Substitutions in a minibinder against the DNA polymerase III chi subunit

The target, DNA polymerase III chi subunit from Halorhodospira: MTRVDFYILKQSGVNVREHFACRLAEKAYSQGITVVMLTADHEQTARVDRLLWTFRQGSFIPHACITEHDDEPVVIGTAPDTSPTSDSAVLINLTDDMPHNWAQGARVAEILDQRQTTLKPGRARYKEYQQHGCQPQTHHIDGD

The starting design, a 66-residue minibinder: MEIQLEKAAEWAGPVGTLGALRWFAKNYPEQMTDEIIERVYQIVKARFPDDTEQLSRILELKAQFS

Computed backbone of the complex, before any changes:
Amino acid sequence: MTRVDFYILKQSGVNVREHFACRLAEKAYSQGITVVMLTADHEQTARVDRLLWTFRQGSFIPHACITEHDDEPVVIGTAPDTSPTSDSAVLINLTDDMPHNWAQGARVAEILDQRQTTLKPGRARYKEYQQHGCQPQTHHIDGD
Amino acid sequence: MEIQLEKAAEWAGPVGTLGALRWFAKNYPEQMTDEIIERVYQIVKARFPDDTEQLSRILELKAQFS
Repeated sequence: MTRVDFYILKQSGVNVREHFACRLAEKAYSQGITVVMLTADHEQTARVDRLLWTFRQGSFIPHACITEHDDEPVVIGTAPDTSPTSDSAVLINLTDDMPHNWAQGARVAEILDQRQTTLKPGRARYKEYQQHGCQPQTHHIDGD
Repeated sequence: MEIQLEKAAEWAGPVGTLGALRWFAKNYPEQMTDEIIERVYQIVKARFPDDTEQLSRILELKAQFS
């Protein structure tokens, strides 16, 4: 059964949301876990791709956009065409929509900042996960 | 591989590029070549000519594929 985690950031902003997503991807990679980062559009995909190269000085996370992907453990894909790459993958949702095929992977990580444009759709997805029999867990994040 | 290495050289700088080169060399040794490393080296050198330590480490890796 797919585990669902909601990370509620204290701050607002696209940059804060995306930076936290990169930290989650790094943690999963360090544990040998495959990651799919789901974005809303090509501009966000390009931004996240570049951010993974730059967000931590001296760090390297093997990653690629889905269109350039070989075997990199972190993959960035644009909704709606991107699904979890394996039954053990973590899907990090940077969109405001329900991810397609989210139950095919091991875990969904939802990231919400304090903007109403993020929170309102996020609460709707929380309820939808519950209606599918998941028990989402909520984590309140201070800072980074 | 080559697309990701060029992104590393452009965006991550010398330390990140060396990390990427080492990762691909370890995981895809049959695809890594002297010529690929040389091209990546020239990109890094053009942007960071004063980071002689990291440039030297890239050349050391290149020698393993000669």

The site on the target combined a hydrophobic patch (W53, F60, P62), a loop through Q57 and G58, and several acidic residues, including D49, E68, D70, D71 and E72. The binder faced it with its first two helices and the adjoining loops. All structures here were computed, and every effect on binding was judged from a model's assessment of the interface rather than measured. Each trial changed one binder residue in the reference, meaning the best design up to that point.

Trial 1. A8→V enlarged a helix 1 alanine that rested against target W53. It was predicted to be severely damaging, and the starting design remained the reference. The variant could not be placed reliably on the target, possibly because a branched side chain needs more room than was available beside the indole ring.

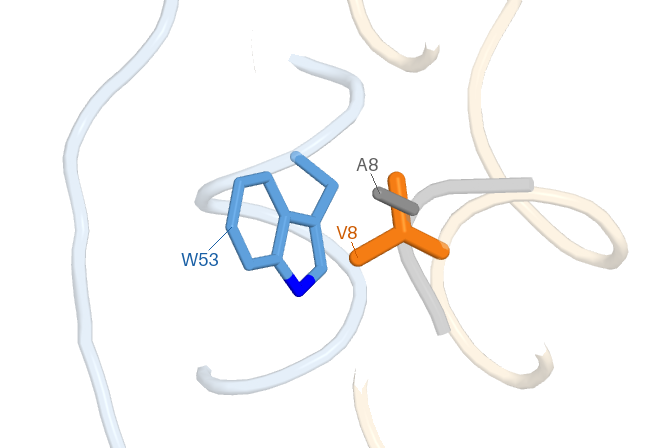
A8→V beside target W53, with the old side chain in gray, the new one in orange and target residues in blue. Throughout, dashed lines are the polar contacts of just the one model drawn; the description keeps to bonds found in a majority of the models.

Trial 2. G13→D added a side chain in the loop between helices 1 and 2, where glycine had made no consistent target contact. The variant was a far better predicted binder and became the reference. D13 hydrogen-bonded to the backbone of target G58, which probably fastened the two loops together. Replacing glycine may also have reduced the binder loop's flexibility.

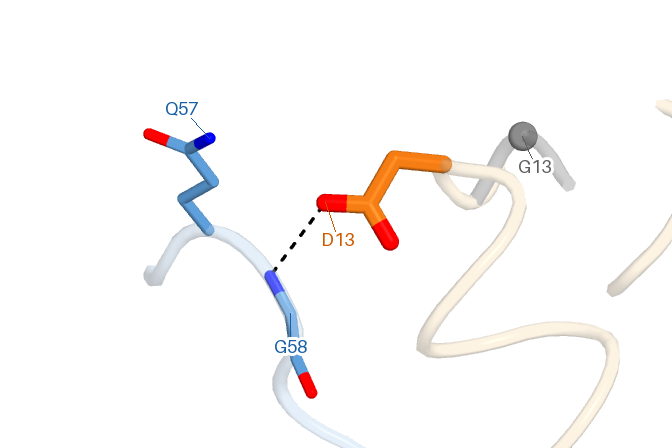
G13→D with target Q57 and G58.

Trial 3. K7→L replaced a helix 1 lysine that formed salt bridges with target D49 and E68 while lying against W53. It came out far behind in the prediction and was dropped. No dependable binding pose emerged. Leucine offers hydrophobic surface but no charge, so the missing salt bridges were the likely cause.

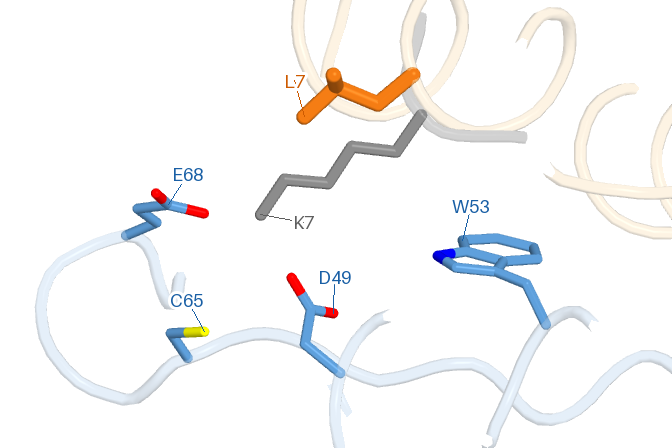
K7→L overlaid on the reference pose, with target D49, W53 and E68.

Trial 4. A20→M lengthened a helix 2 residue nestled against target W53 and F60. The substitution was predicted to diminish binding sharply and was not kept. Methionine retained both contacts and reached target P62, but binder K7 lost its packing against target W53. The extra bulk may have disturbed the fit around that tryptophan.

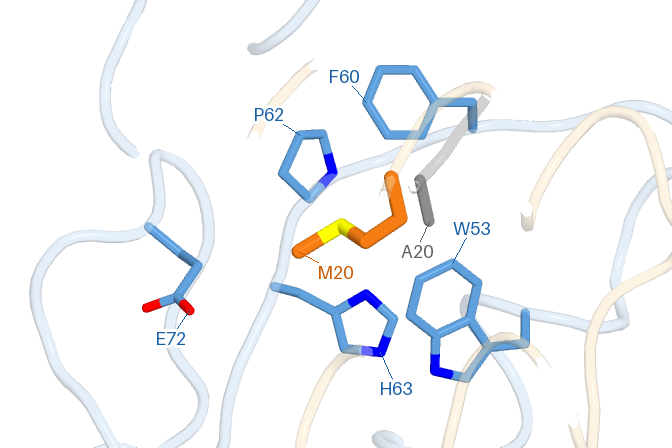
A20→M with target W53, F60 and P62.

Trial 5. W23→Y put a smaller aromatic in helix 2, where tryptophan touched target F60, P62, E72 and P73. It underperformed heavily in silico, leaving the reference unchanged. Tyrosine held on to F60 and P62 only, suggesting that the broader indole was needed to span this surface.

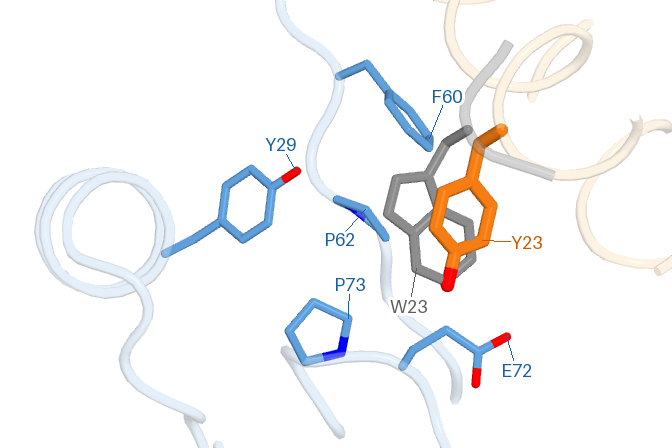
W23→Y with target F60, P62, E72 and P73.

Trial 6. Q4→V removed a helix 1 glutamine that packed against target A64 and hydrogen-bonded to E68. This much poorer predicted binder was discarded. Its position on the target was uncertain, perhaps because valine is short, cannot make that hydrogen bond and is less suited to a helix.

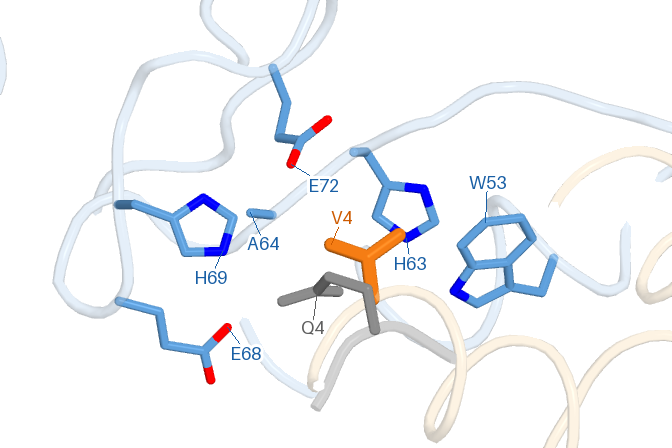
Q4→V with target H63, A64 and E68.

Trial 7. Q31→R placed a positive charge at a binder loop position that had no persistent contact with the target. It was predicted to boost binding and joined D13 in the reference. R31 formed a salt bridge with target D70, so the gain plausibly came from extending the interface along the acidic loop.

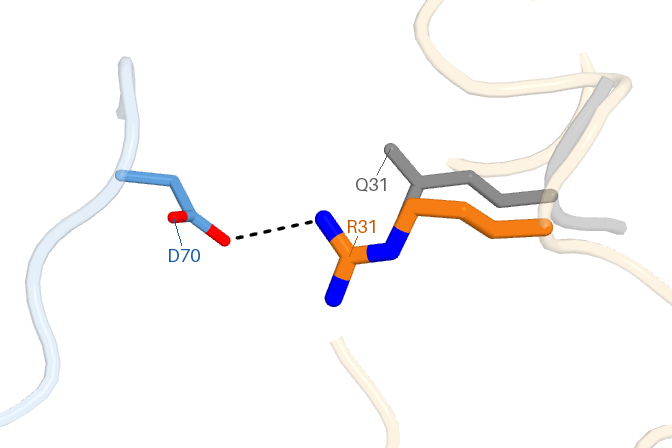
Q31→R with target D70.

Trial 8. K7→T put a short polar residue in place of the lysine that contacted target D49, W53 and E68. The prediction put it far behind the new reference, and lysine stayed. No reliable complex was obtained. As with leucine, the likely problem was the loss of a long, charged side chain, for which a hydroxyl was little compensation.

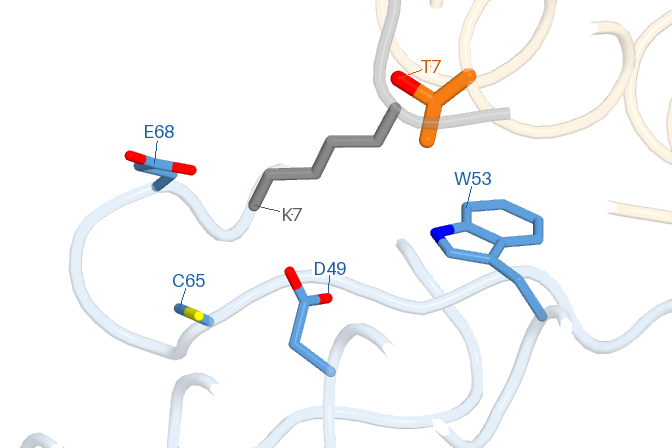
K7→T with target D49, W53 and E68.

Trial 9. W11→H shrank the helix 1 ring that lay against target R50 and W53. It was predicted to be highly damaging and was rejected. Histidine still touched both residues, so the contact partners alone did not explain the drop. Its smaller, more polar ring may have buried less surface.

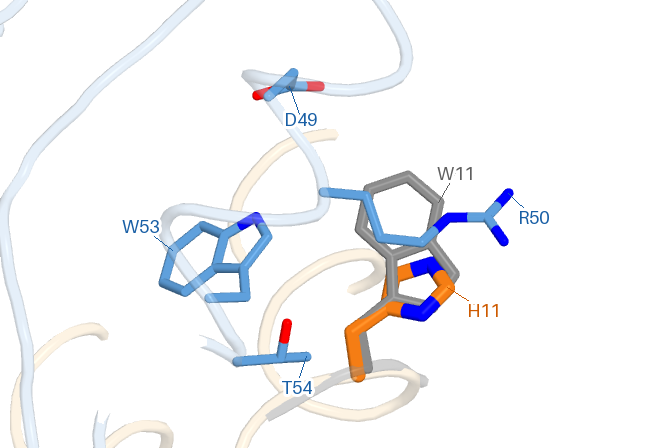
W11→H with target R50 and W53.

Trial 10. W23→Y was tried again, now with R31 present and the tryptophan contacting target F60, P62 and E72. It was a poorer predicted binder, though by less than before, and W23 was retained. Tyrosine again reached only F60 and P62, consistent with incomplete coverage of the patch.

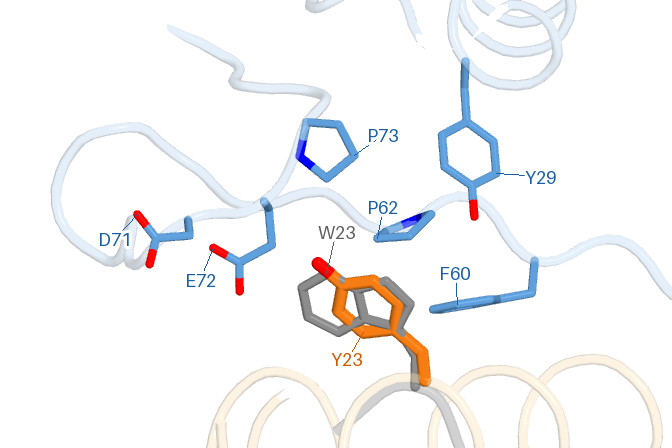
W23→Y with target F60, P62, D71, E72 and P73.

Trial 11. A20→I introduced a branched hydrophobic residue where alanine met target W53 and F60. The variant underperformed in silico and was set aside. Isoleucine added a contact with target P62, while binder W23 traded target E72 for P73. Together with the methionine result, this suggested that bulk at position 20 shifted the neighbouring packing unfavorably.

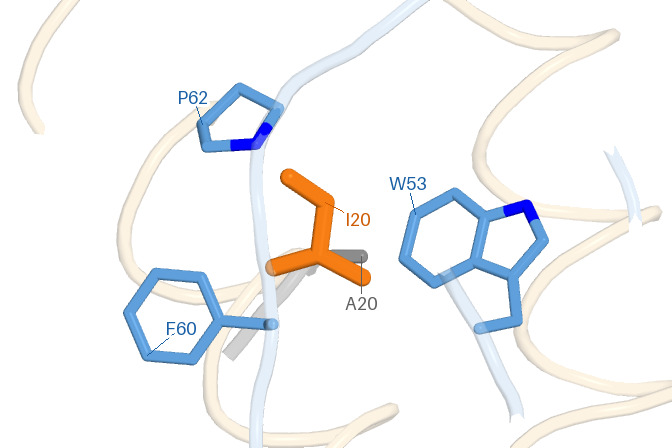
A20→I with target W53, F60 and P62.

Trial 12. K7→L was repeated on the reference carrying R31, again removing the lysine that paired with target D49 and E68 and leaned on W53. Predicted binding was greatly diminished, so the reference stood. Once more there was no trustworthy pose. The salt bridge at R31 apparently could not stand in for those at K7.

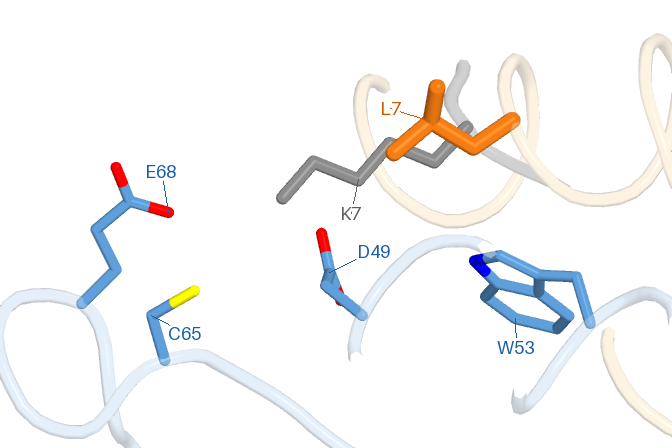
K7→L with target D49, W53, C65 and E68.

Trial 13. W11→Q exchanged the indole resting on target R50 and W53 for a flexible, neutral amide. It came out far behind in the prediction and was not carried forward. Glutamine kept the same partners but presumably could not match the broad, flat face of tryptophan.

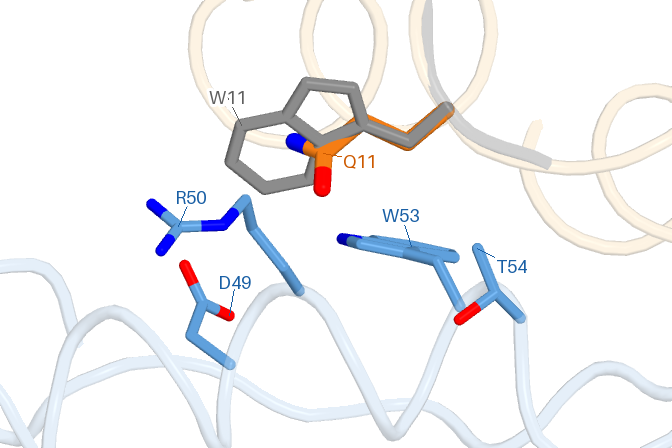
W11→Q with target R50 and W53.

Trial 14. W11→E put a negative charge where the tryptophan touched target R50 and W53. The result was a much poorer predicted binder, and W11 stayed. Glutamate contacted both residues without forming a salt bridge to R50. With histidine, glutamine and glutamate all behind, the loss of the large ring system was the simplest shared explanation.

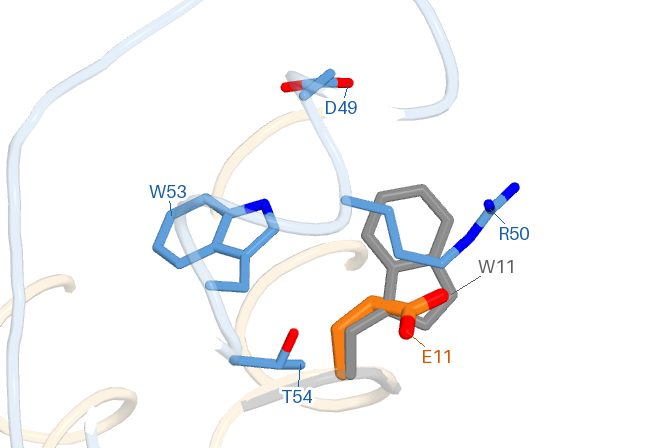
W11→E with target D49, R50 and W53.

Trial 15. F24→Y added a hydroxyl to a helix 2 phenylalanine that only grazed target E72. It was predicted to be advantageous and entered the reference alongside D13 and R31. Y24 both packed against E72 and hydrogen-bonded to it, while binder I3 regained contact with target E68 and binder W23 with target P73. The hydroxyl probably turned a marginal contact into a specific one and helped seat the nearby residues.

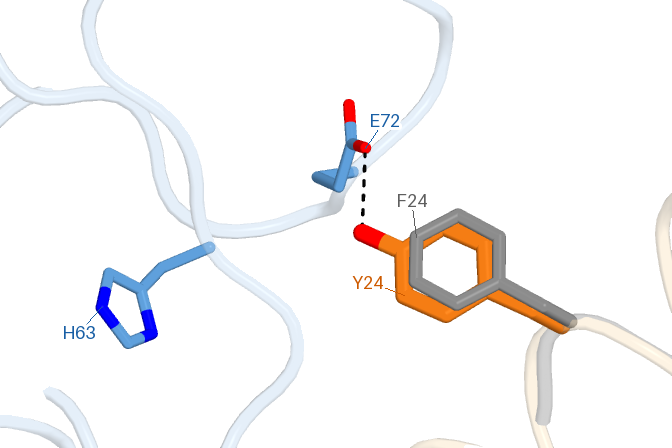
F24→Y with target H63 and E72.

Trial 16. V15→I slightly enlarged a helix 2 residue that sat against target G58. It was predicted to be tolerated, with no clear gain, so valine was kept. Isoleucine made the same contact, and its extra carbon seemed to find nothing further to engage.

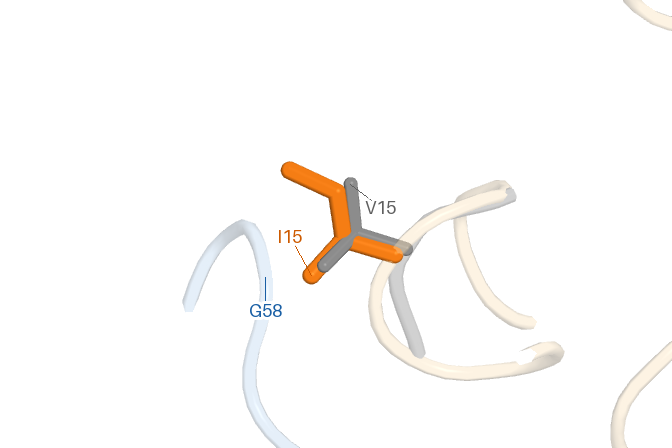
V15→I with target G58.

Trial 17. A8→S added a hydroxyl to the alanine beside target W53. The variant came out about level in the prediction, and the reference kept alanine. Serine preserved the W53 contact. Set against the valine result, this suggested that small size mattered more here than hydrophobicity.

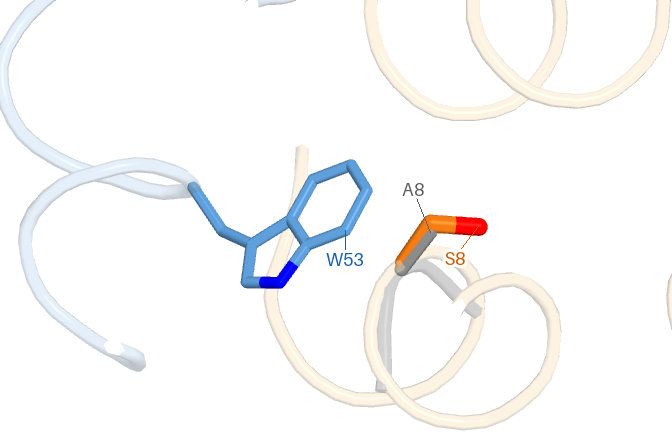
A8→S with target W53.

Trial 18. D13→H replaced the loop aspartate that touched target Q57 and hydrogen-bonded to the G58 backbone. It performed much like the reference in silico, and D13 remained. Histidine still packed against Q57 and now hydrogen-bonded to it instead of G58, so one polar contact appeared to make up for the other.

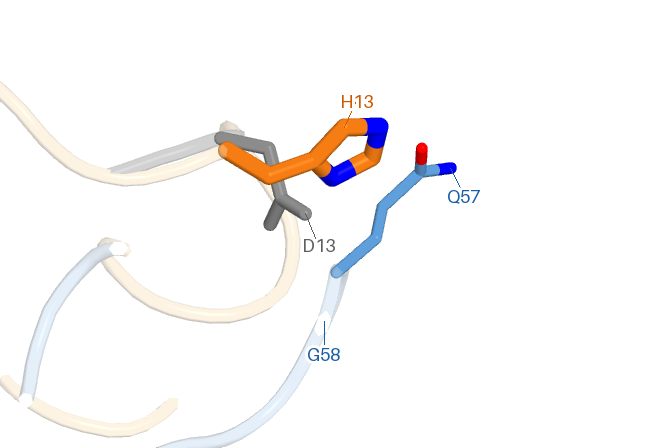
D13→H with target Q57 and G58.

Trial 19. Q4→Y put an aromatic ring in place of the glutamine that touched target A64 and hydrogen-bonded to E68. It was predicted to be strongly damaging and was not adopted. Tyrosine packed against target H63 and A64 and hydrogen-bonded to the C65 backbone, but the bond to E68 was gone. Since valine could not make that bond either, its loss plausibly outweighed the new contacts.

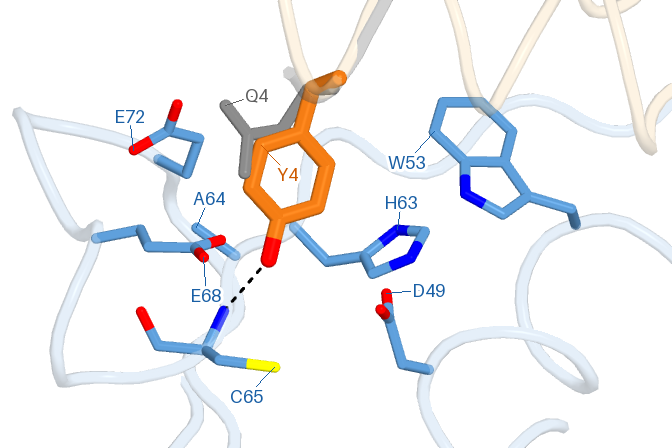
Q4→Y with target H63, A64, C65 and E68.

The best design overall came from trial 15 and carried G13→D, F24→Y and Q31→R. It was a far better predicted binder than the start, with a confidently modelled interface.

Its sequence: MEIQLEKAAEWADPVGTLGALRWYAKNYPERMTDEIIERVYQIVKARFPDDTEQLSRILELKAQFS

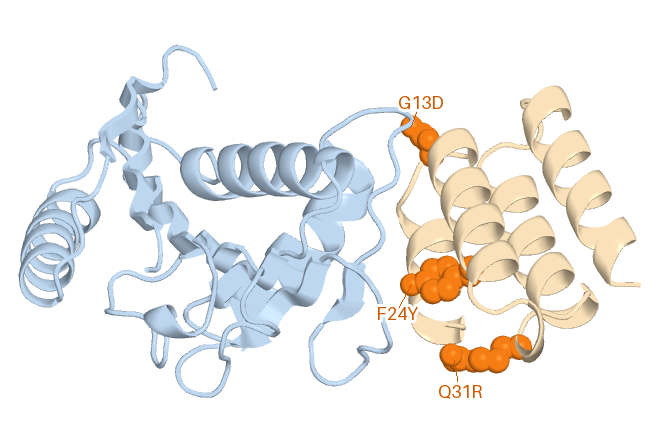
The final complex, with the target in pale blue, the binder in pale orange and side chains that differ from the start as orange spheres.

On the target's hydrophobic patch, the predictions favored a combination of large and small binder residues. Tryptophan was preferred at position 11, against target R50 and W53, and at position 23, across target F60, P62, E72 and P73. The positions close against target W53 did best when small, with alanine or serine at 8 and alanine at 20. Either valine or isoleucine served at 15.

Around that patch, the predictions favored polar side chains matched to the target's acids: lysine at 7 for D49 and E68, glutamine at 4 for E68, tyrosine at 24 for E72 and arginine at 31 for D70. Binder position 13 suited a residue able to hydrogen-bond to the target's Q57–G58 loop, such as aspartate or histidine. They argued against adding bulk at 8 or 20, shrinking either tryptophan, removing the charge at 7 or giving up the hydrogen bond from Q4, even when the replacement touched more of the target.